# Changing a nanobody against a DUF1311 domain-containing protein

The surface this nanobody covers is mostly helical. Its target, a DUF1311 domain-containing protein from Pseudomonadota, presents valines, isoleucines and methionines there, interspersed with glycines, serines and a few larger polar residues. The nanobody meets it with all three CDR loops and part of its framework.

The target sequence: MRHGFLCAVATLPWLVSPAAAQSIPRYEVTAYCQQVADVSGGSSMIYNGCMKMEQEAYDTLKTSWPGIPSRMRTYCDDVGKVSGGSYSILKGCLDMESDAAANKQEFKY

The starting nanobody, 114 residues long: QVQLVESGGGLVQVGGSLRLSCVVSGSIFGFYSVGWYRQAPGKRREMVADIFPNGATLYAGSVKGRFTISRDNAKKTSYLQMNNVKPEDTGVYYCRLWNWDTYWGQGTQVTVSS

Folding the sequences together gives this model.
Amino acid sequence: MRHGFLCAVATLPWLVSPAAAQSIPRYEVTAYCQQVADVSGGSSMIYNGCMKMEQEAYDTLKTSWPGIPSRMRTYCDDVGKVSGGSYSILKGCLDMESDAAANKQEFKY
Amino acid sequence: QVQLVESGGGLVQVGGSLRLSCVVSGSIFGFYSVGWYRQAPGKRREMVADIFPNGATLYAGSVKGRFTISRDNAKKTSYLQMNNVKPEDTGVYYCRLWNWDTYWGQGTQVTVSS
Repeated sequence: MRHGFLCAVATLPWLVSPAAAQSIPRYEVTAYCQQVADVSGGSSMIYNGCMKMEQEAYDTLKTSWPGIPSRMRTYCDDVGKVSGGSYSILKGCLDMESDAAANKQEFKY
Repeated sequence: QVQLVESGGGLVQVGGSLRLSCVVSGSIFGFYSVGWYRQAPGKRREMVADIFPNGATLYAGSVKGRFTISRDNAKKTSYLQMNNVKPEDTGVYYCRLWNWDTYWGQGTQVTVSS
């Protein structure tokens, strides 16, 4: 009786498809930069500098995001989320993954 | 100009402890993540731990519960406290400062002896 039931659950892919997840993730940037400022003594200059870096990273990534391989997007989104939601960290992760992909290690006997 | 200098490496017995330091020159420290990486002979450089500008941390599974990463923004320094070390922790440990750009230190050797 249970073998036929899994087919009905397959309708979920159209709602949560990888294509729908191709939008750049939405991070709470103001909360992140407030935390960065708080760790550094609560400075408004640190907060503003953080916000500028986040805006620049977001603007860069929003145009390039659809072209980034899905595996990289998922991996680096996880890293960005662990950091508290930073586009600068997301961009740094993606840049490193791109460099690694372009310089694949070869095995030699 | 950004320079990273690791220190605190050396010989440590299995089960022992060691504290690595990474001192960073430059005003950008507070905006950047600090990562510790290691490379054993014949192996690829691998992530050990990261600490982000807001203080959040990430650890490799192999060191979680044994190593602790921290940062002192006033001293522009990151620390890696290595407890209960194992032979597989042997390698050159590199400090990485990263966000927009990436900077690497020269590395410090850690050797775990039985």

Numbering runs sequentially along each chain and follows no antibody scheme. All structures and outcomes here are computed, and none has been confirmed by experiment. Each mutant is built on the current lead, the best design so far, and compared with it.

## Ala56Arg

Ala56Arg, in CDR2, leaves predicted binding about the same. The alanine rests against target Ser83, while the arginine lies against target Gly84 and hydrogen bonds to the backbone of Val82. There seems to be room for a long side chain, but no net benefit, so Ala56 stays.

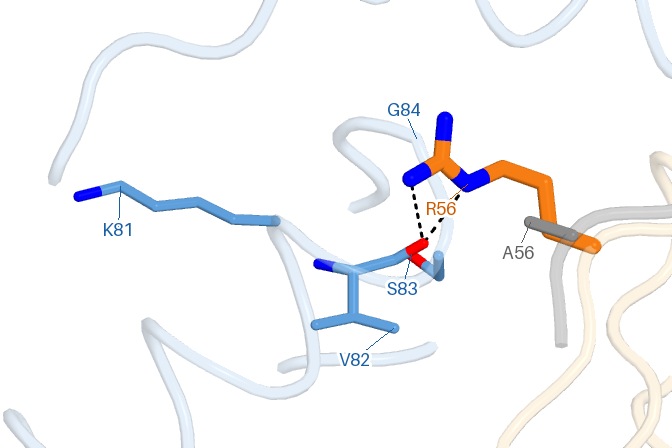
Ala56Arg beside target Val82, Ser83 and Gly84, with the old side chain gray, the new one orange and target residues blue. Here and below, any dashes link polar atoms that lie close in one sampled model; the text counts only contacts that most of the models share.

## Phe52Thr

Phe52Thr, also in CDR2, is a predicted loss. The phenylalanine covers target Val82, Ser83 and Ile89, a largely nonpolar patch. With threonine, the complex cannot be modelled reliably, so its contacts are unknown. A small polar side chain is plausibly a poor substitute for the ring.

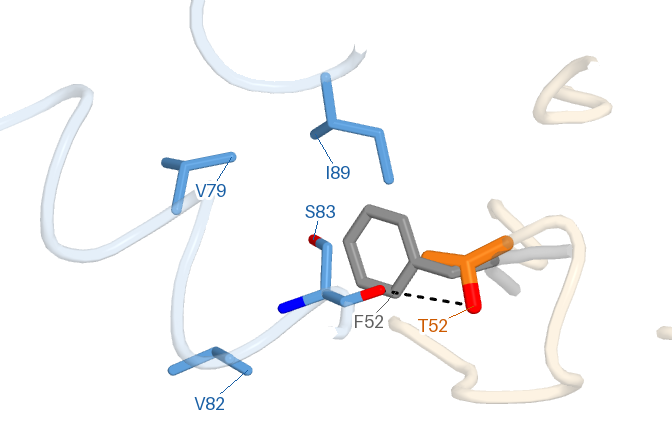
Phe52Thr with target Val79, Val82, Ser83 and Ile89.

## Asn54Pro

With Asn54Pro in CDR2, expected binding hardly moves. Both residues sit against target Tyr32, Gln35 and Val36, but proline gives up the asparagine's hydrogen bonds to Gln35 and the Ser83 backbone. Those bonds may be worth little, or proline's rigidity may compensate. The current lead is unchanged.

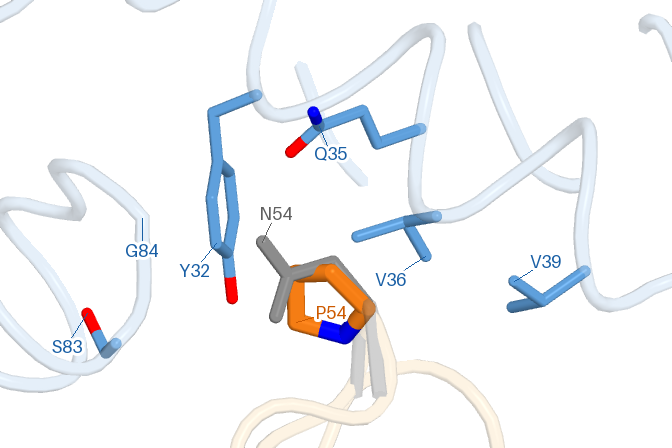
Asn54Pro near target Tyr32, Gln35, Val36 and Ser83.

## Tyr32Trp, Phe52His and Thr57Ile

The mutant combining Tyr32Trp in CDR1 with Phe52His and Thr57Ile in CDR2 is expected to be a weaker binder. Beforehand, binder Tyr32 only grazes target Met53, Thr57 grazes Val82, and Phe52 covers its nonpolar patch. No dependable arrangement emerges for the mutant. The smaller, more polar ring at 52 is a suspect, but the changes cannot be separated.

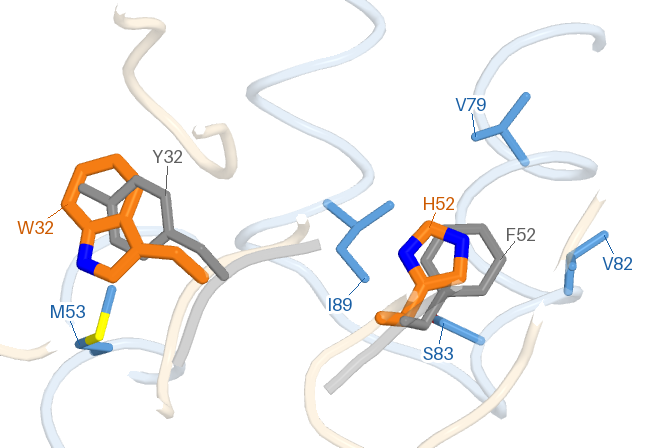
Phe52His and Tyr32Trp with target Met53, Val82, Ser83 and Ile89.

## Gly30Ala, Asn54Pro and Trp100Ser

Together, Gly30Ala, Asn54Pro and Trp100Ser give a large predicted gain. In CDR1, Gly30 only brushes target Val36, and alanine extends that light touch to Ser40 and Ile46. Pro54 again trades hydrogen bonds for packing alone. In CDR3, Trp100 lies against target Glu56, Ala57 and Lys91, whereas the serine makes a backbone-to-backbone hydrogen bond with target Ser88.

Removing a bulky ring from charged neighbors may let the loop settle, and alanine may steady CDR1. Since Asn54Pro is neutral by itself, the other changes probably matter, though neither can take sole credit. This mutant becomes the current lead, with all three changes carried forward.

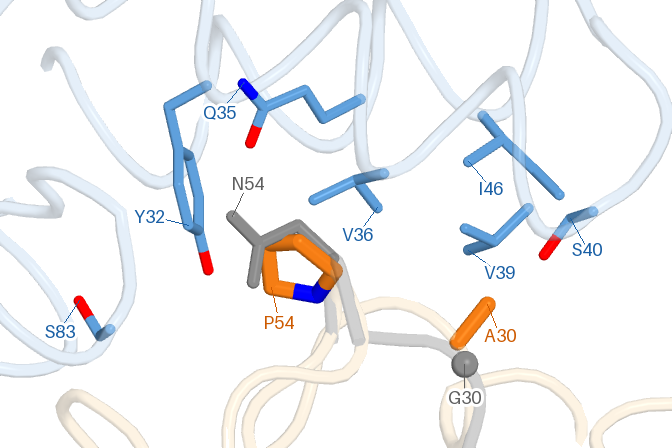
Asn54Pro and Gly30Ala near target Tyr32, Gln35, Val36, Ser40 and Ile46.

## Phe31Trp, Leu58Phe and Asn99Leu

A predicted loss follows from Phe31Trp, Leu58Phe and Asn99Leu, one in each CDR. Trp31 keeps the phenylalanine's contacts with target Ile46, Gly49, Cys50 and Met53 and hydrogen bonds to the Ile46 backbone. Leu99 touches target Ile89 as well as Ser88, but Phe58 loses the leucine's hold on Val82. Binder Tyr32 and Tyr37 also leave target Met53 and Met96, respectively, and the Ser100 backbone bond disappears. The added bulk may unseat the binder.

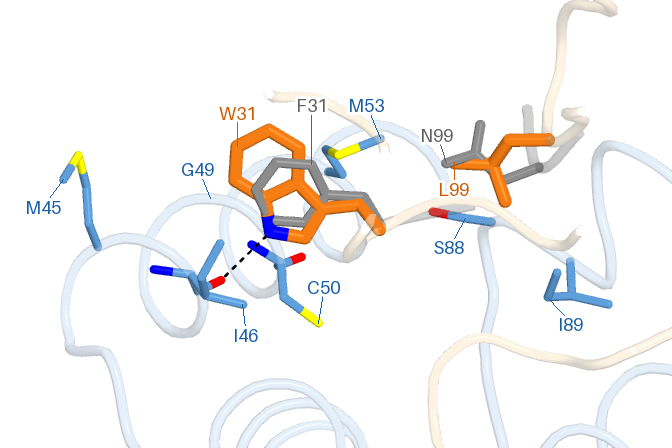
Phe31Trp and Asn99Leu with target Ile46, Gly49, Cys50, Met53, Ser88 and Ile89.

## Phe52Arg

Phe52Arg is expected to be a much weaker binder. In the current lead, the ring spans target Val79, Val82, Ser83 and Ile89. Arginine packs only against Ile89 and hydrogen bonds to the Val79 backbone. That bond apparently cannot repay the lost coverage and the cost of placing a charge among nonpolar side chains.

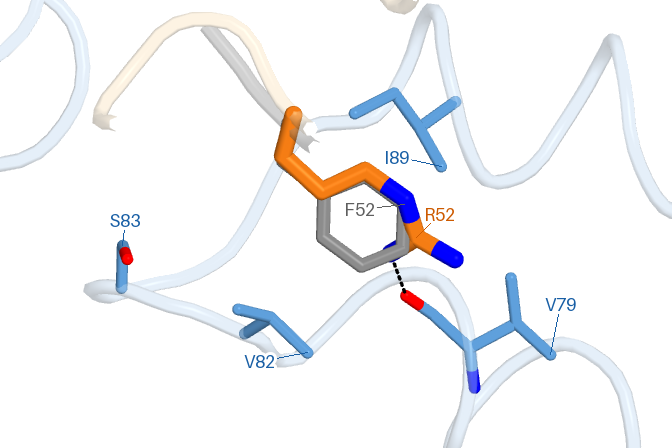
Phe52Arg among target Val79, Val82, Ser83 and Ile89.

## Pro53Arg

Changing CDR2 with Pro53Arg brings a predicted loss. Arginine retains the proline's contact with target Val36 and adds a hydrogen bond to Ser40, so the contacts alone do not explain the result. Proline may help by holding the loop in shape.

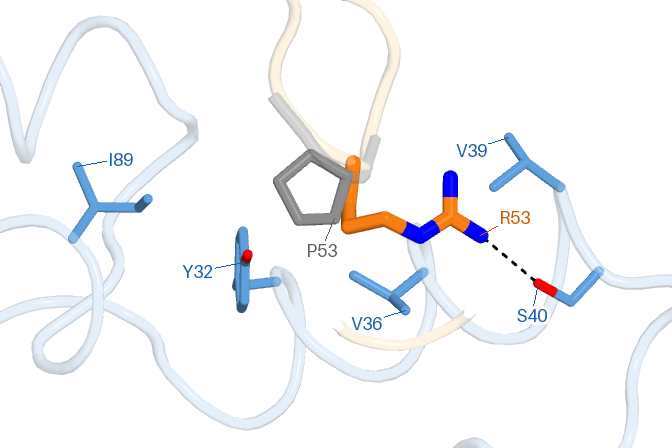
Pro53Arg near target Val36 and Ser40.

## Ser100Gly

Ser100Gly produces a large predicted loss. The backbone bond to target Ser88 survives, and binder Asn99 gains another with target Gly92, while binder Tyr32 slips off Met53. Such modest shifts hardly account for the size of the effect. One possibility is that glycine leaves CDR3 too flexible.

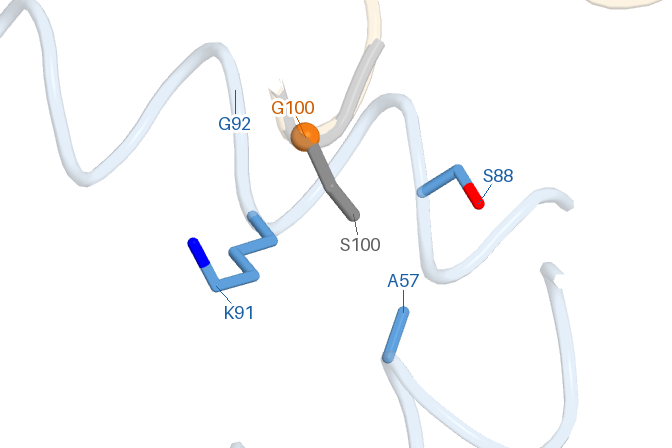
Ser100Gly beside target Ser88, Lys91 and Gly92.

## Tyr32Phe, Arg96Tyr and Asn99Gly

Tyr32Phe, combined with Arg96Tyr and Asn99Gly in CDR3, is expected to weaken binding. Phe32 still meets target Met53, but Gly99 only skims the area around Ser88, where the asparagine packs. Tyr96 fails to keep the arginine's contact with target Met96, and framework residues Tyr37 and Trp104 lose that methionine too. Binder Trp98 picks up Met96 and Cys93, apparently without making up the difference.

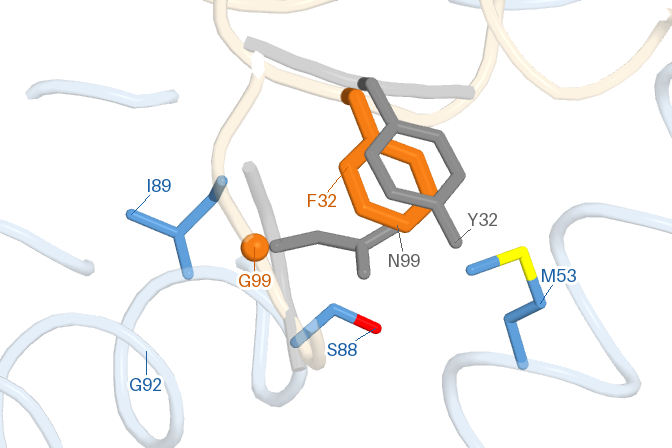
Asn99Gly and Tyr32Phe with target Met53, Ser88, Ile89 and Gly92.

## Phe52Leu, Asn99Gln and Ser100Gly

For Phe52Leu, Asn99Gln and Ser100Gly, the prediction is a large loss. Leu52 keeps most of the ring's partners but misses target Val79. Gln99 moves from target Ser88 to Met53, which binder Tyr32 leaves, and Gly100 lacks the backbone bond to Ser88. Ser100Gly is already very costly alone, so this mutant says little about the other changes.

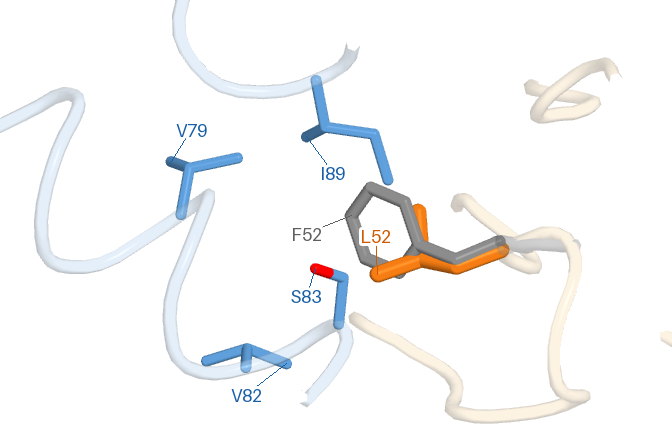
Phe52Leu with target Val79, Val82, Ser83 and Ile89.

## Pro54Ser, Asn99Trp and Ser100Asn

The combination of Pro54Ser, Asn99Trp and Ser100Asn is expected to be a far weaker binder. Ser54 keeps target Tyr32 and hydrogen bonds to the Ser83 backbone, but gives up Gln35 and Val36. Trp99 swaps target Ser88 for Met53, Asn100 finds no stable partner, and binder Trp98 leaves Gly92 while gaining Met96. Larger side chains may displace CDR3 from the helix around Ser88, though the CDR2 change could contribute.

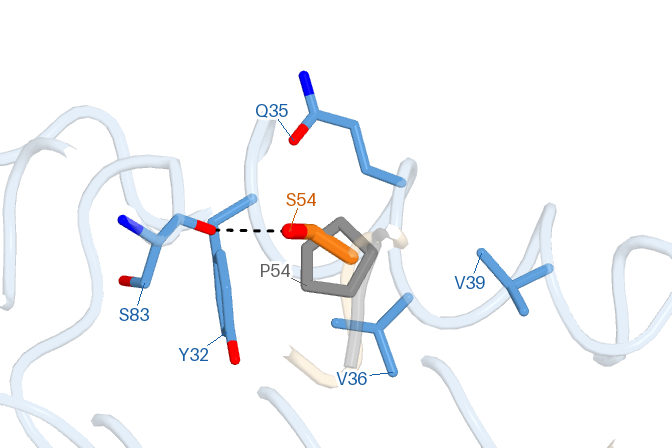
Pro54Ser near target Tyr32, Gln35, Val36 and Ser83.

## Phe52Val

Phe52Val gives a large predicted loss. Valine reaches target Val82 and Ile89 but not Val79 or Ser83. The surrounding loop shifts too: binder Pro53 leaves Val36 and gains a backbone hydrogen bond to Ser83, while Pro54 trades target Tyr32 for Val39. Being nonpolar is apparently insufficient here without the ring's size and shape.

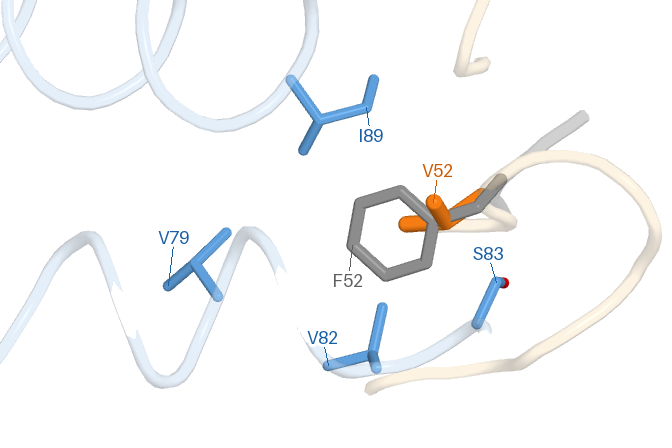
Phe52Val facing target Val79, Val82, Ser83 and Ile89.

## Phe31Leu, Tyr32Val and Ser100Asp

Predicted binding falls with Phe31Leu, Tyr32Val and Ser100Asp. Leu31 holds target Gly49, Cys50 and Met53 but misses Ile46. Val32 loses the tyrosine's contact with Met53, and Asp100 loses the backbone bond to Ser88. Binder Trp98 gains target Val79, Cys93 and Met96, while Phe52 lets go of Val79 and Val82. The rearrangement is too widespread to pin on one change.

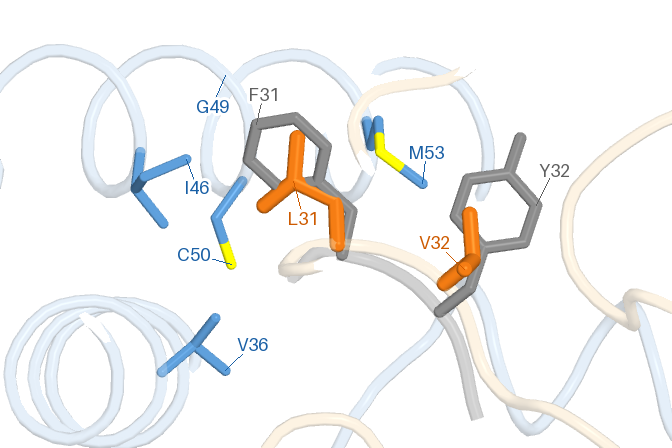
Phe31Leu and Tyr32Val with target Ile46, Gly49, Cys50 and Met53.

## Tyr32Arg, Phe52Ile and Ala56Ile

Tyr32Arg, Phe52Ile and Ala56Ile add up to a large predicted loss. Arg32 stays on target Met53, and Ile56 settles against Val82 and Ser83, where alanine only brushes Val82. Ile52, however, retains just Ile89 from the ring's patch, and binder Pro54 loses target Tyr32 and Val36. The result fits the other replacements of Phe52, although this mutant does not isolate that cause.

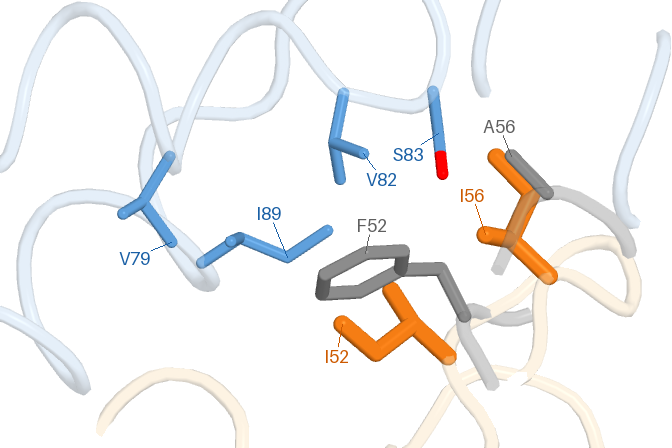
Phe52Ile and Ala56Ile beside target Val79, Val82, Ser83 and Ile89.

## Asn99Arg

On its own, Asn99Arg is expected to be a weaker binder. Arginine keeps the asparagine's contact with target Ser88, hydrogen bonds to it and reaches Met53. Meanwhile, binder Tyr32 loses Met53 and Ser100 loses its backbone bond to Ser88. The longer side chain seems to win its contacts at its neighbors' expense.

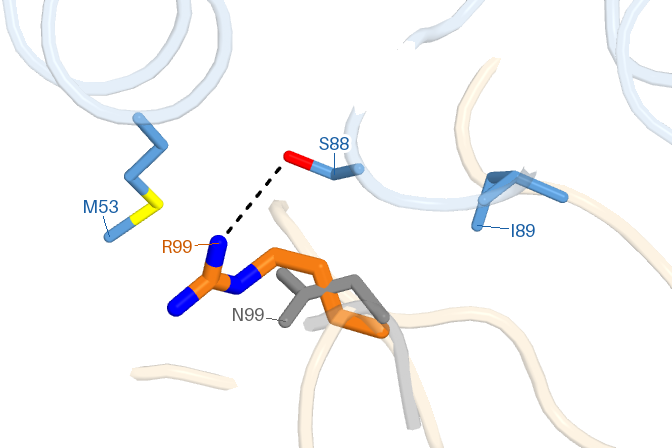
Asn99Arg with target Met53, Ser88 and Ile89.

## Pro53Ala, Asn99Leu and Ser100Tyr

The mutant carrying Pro53Ala, Asn99Leu and Ser100Tyr shows a predicted loss. Ala53 only grazes target Val36, where proline packs. Leu99 adds target Met53 and Ile89, while Tyr100 hydrogen bonds to Ser88 and lies against Lys91. Yet binder Tyr32 comes off Met53, and binder Tyr37 and Arg96 come off target Met96 as Trp98 moves onto it. A bulkier CDR3 may again disturb the wider fit.

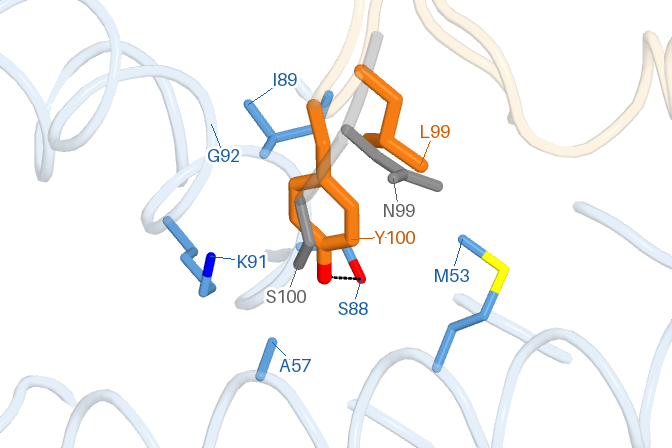
Ser100Tyr and Asn99Leu near target Met53, Ser88, Ile89 and Lys91.

## Phe31Leu

Phe31Leu alone is a predicted gain. Leucine keeps all of the phenylalanine's partners, target Ile46, Gly49, Cys50 and Met53, and binder Asn99 now reaches Met53 too. A smaller nonpolar side chain may fit more comfortably against this helix. The earlier loss with Leu31 therefore probably reflects its companions, Tyr32Val and Ser100Asp. This mutant becomes the current lead.

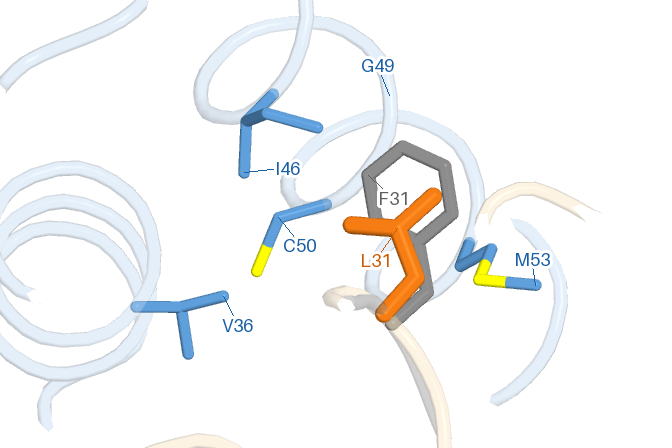
Phe31Leu against target Ile46, Gly49, Cys50 and Met53.

## The final design

The best design overall carries Gly30Ala, Phe31Leu, Asn54Pro and Trp100Ser. It is expected to be a much stronger binder than the starting nanobody, and its interface is modelled with confidence.

Its sequence: QVQLVESGGGLVQVGGSLRLSCVVSGSIFALYSVGWYRQAPGKRREMVADIFPPGATLYAGSVKGRFTISRDNAKKTSYLQMNNVKPEDTGVYYCRLWNSDTYWGQGTQVTVSS

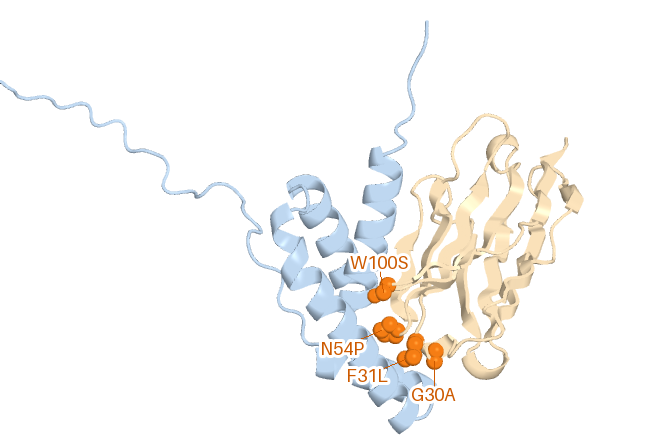
The whole final complex, with the target pale blue, the binder pale orange and side chains that differ from the start as orange spheres.

## What this target wants from a binder

The predictions favor closely fitted nonpolar side chains in CDR1 and CDR2. The clearest case is binder Phe52, on the patch around target Val79, Ser83 and Ile89: every mutant replacing it is a predicted loss. At binder position 31, leucine is preferred to phenylalanine against target Ile46 through Met53, with Ala30 and Tyr32 packing alongside. Pro53 suits target Val36, and Leu58 covers Val82. Position 54 accepts asparagine or proline, and position 56 tolerates arginine as well as alanine.

In CDR3, the predictions favor compact polar residues, Asn99 and Ser100, beside target Ser88, while Trp98 lies on Ile89 and Gly92. Binder Tyr37, Arg96 and Trp104 gather around target Met96, though none is tested alone.

The changes to avoid, on these predictions, are smaller or charged residues at 52, arginine at 53 or 99, and glycine at 100. Bulky residues at 99 and 100 also look unpromising, mostly on evidence from combined changes. An extra hydrogen bond is a poor guide by itself, since several mutants gain one and are still expected to bind more weakly.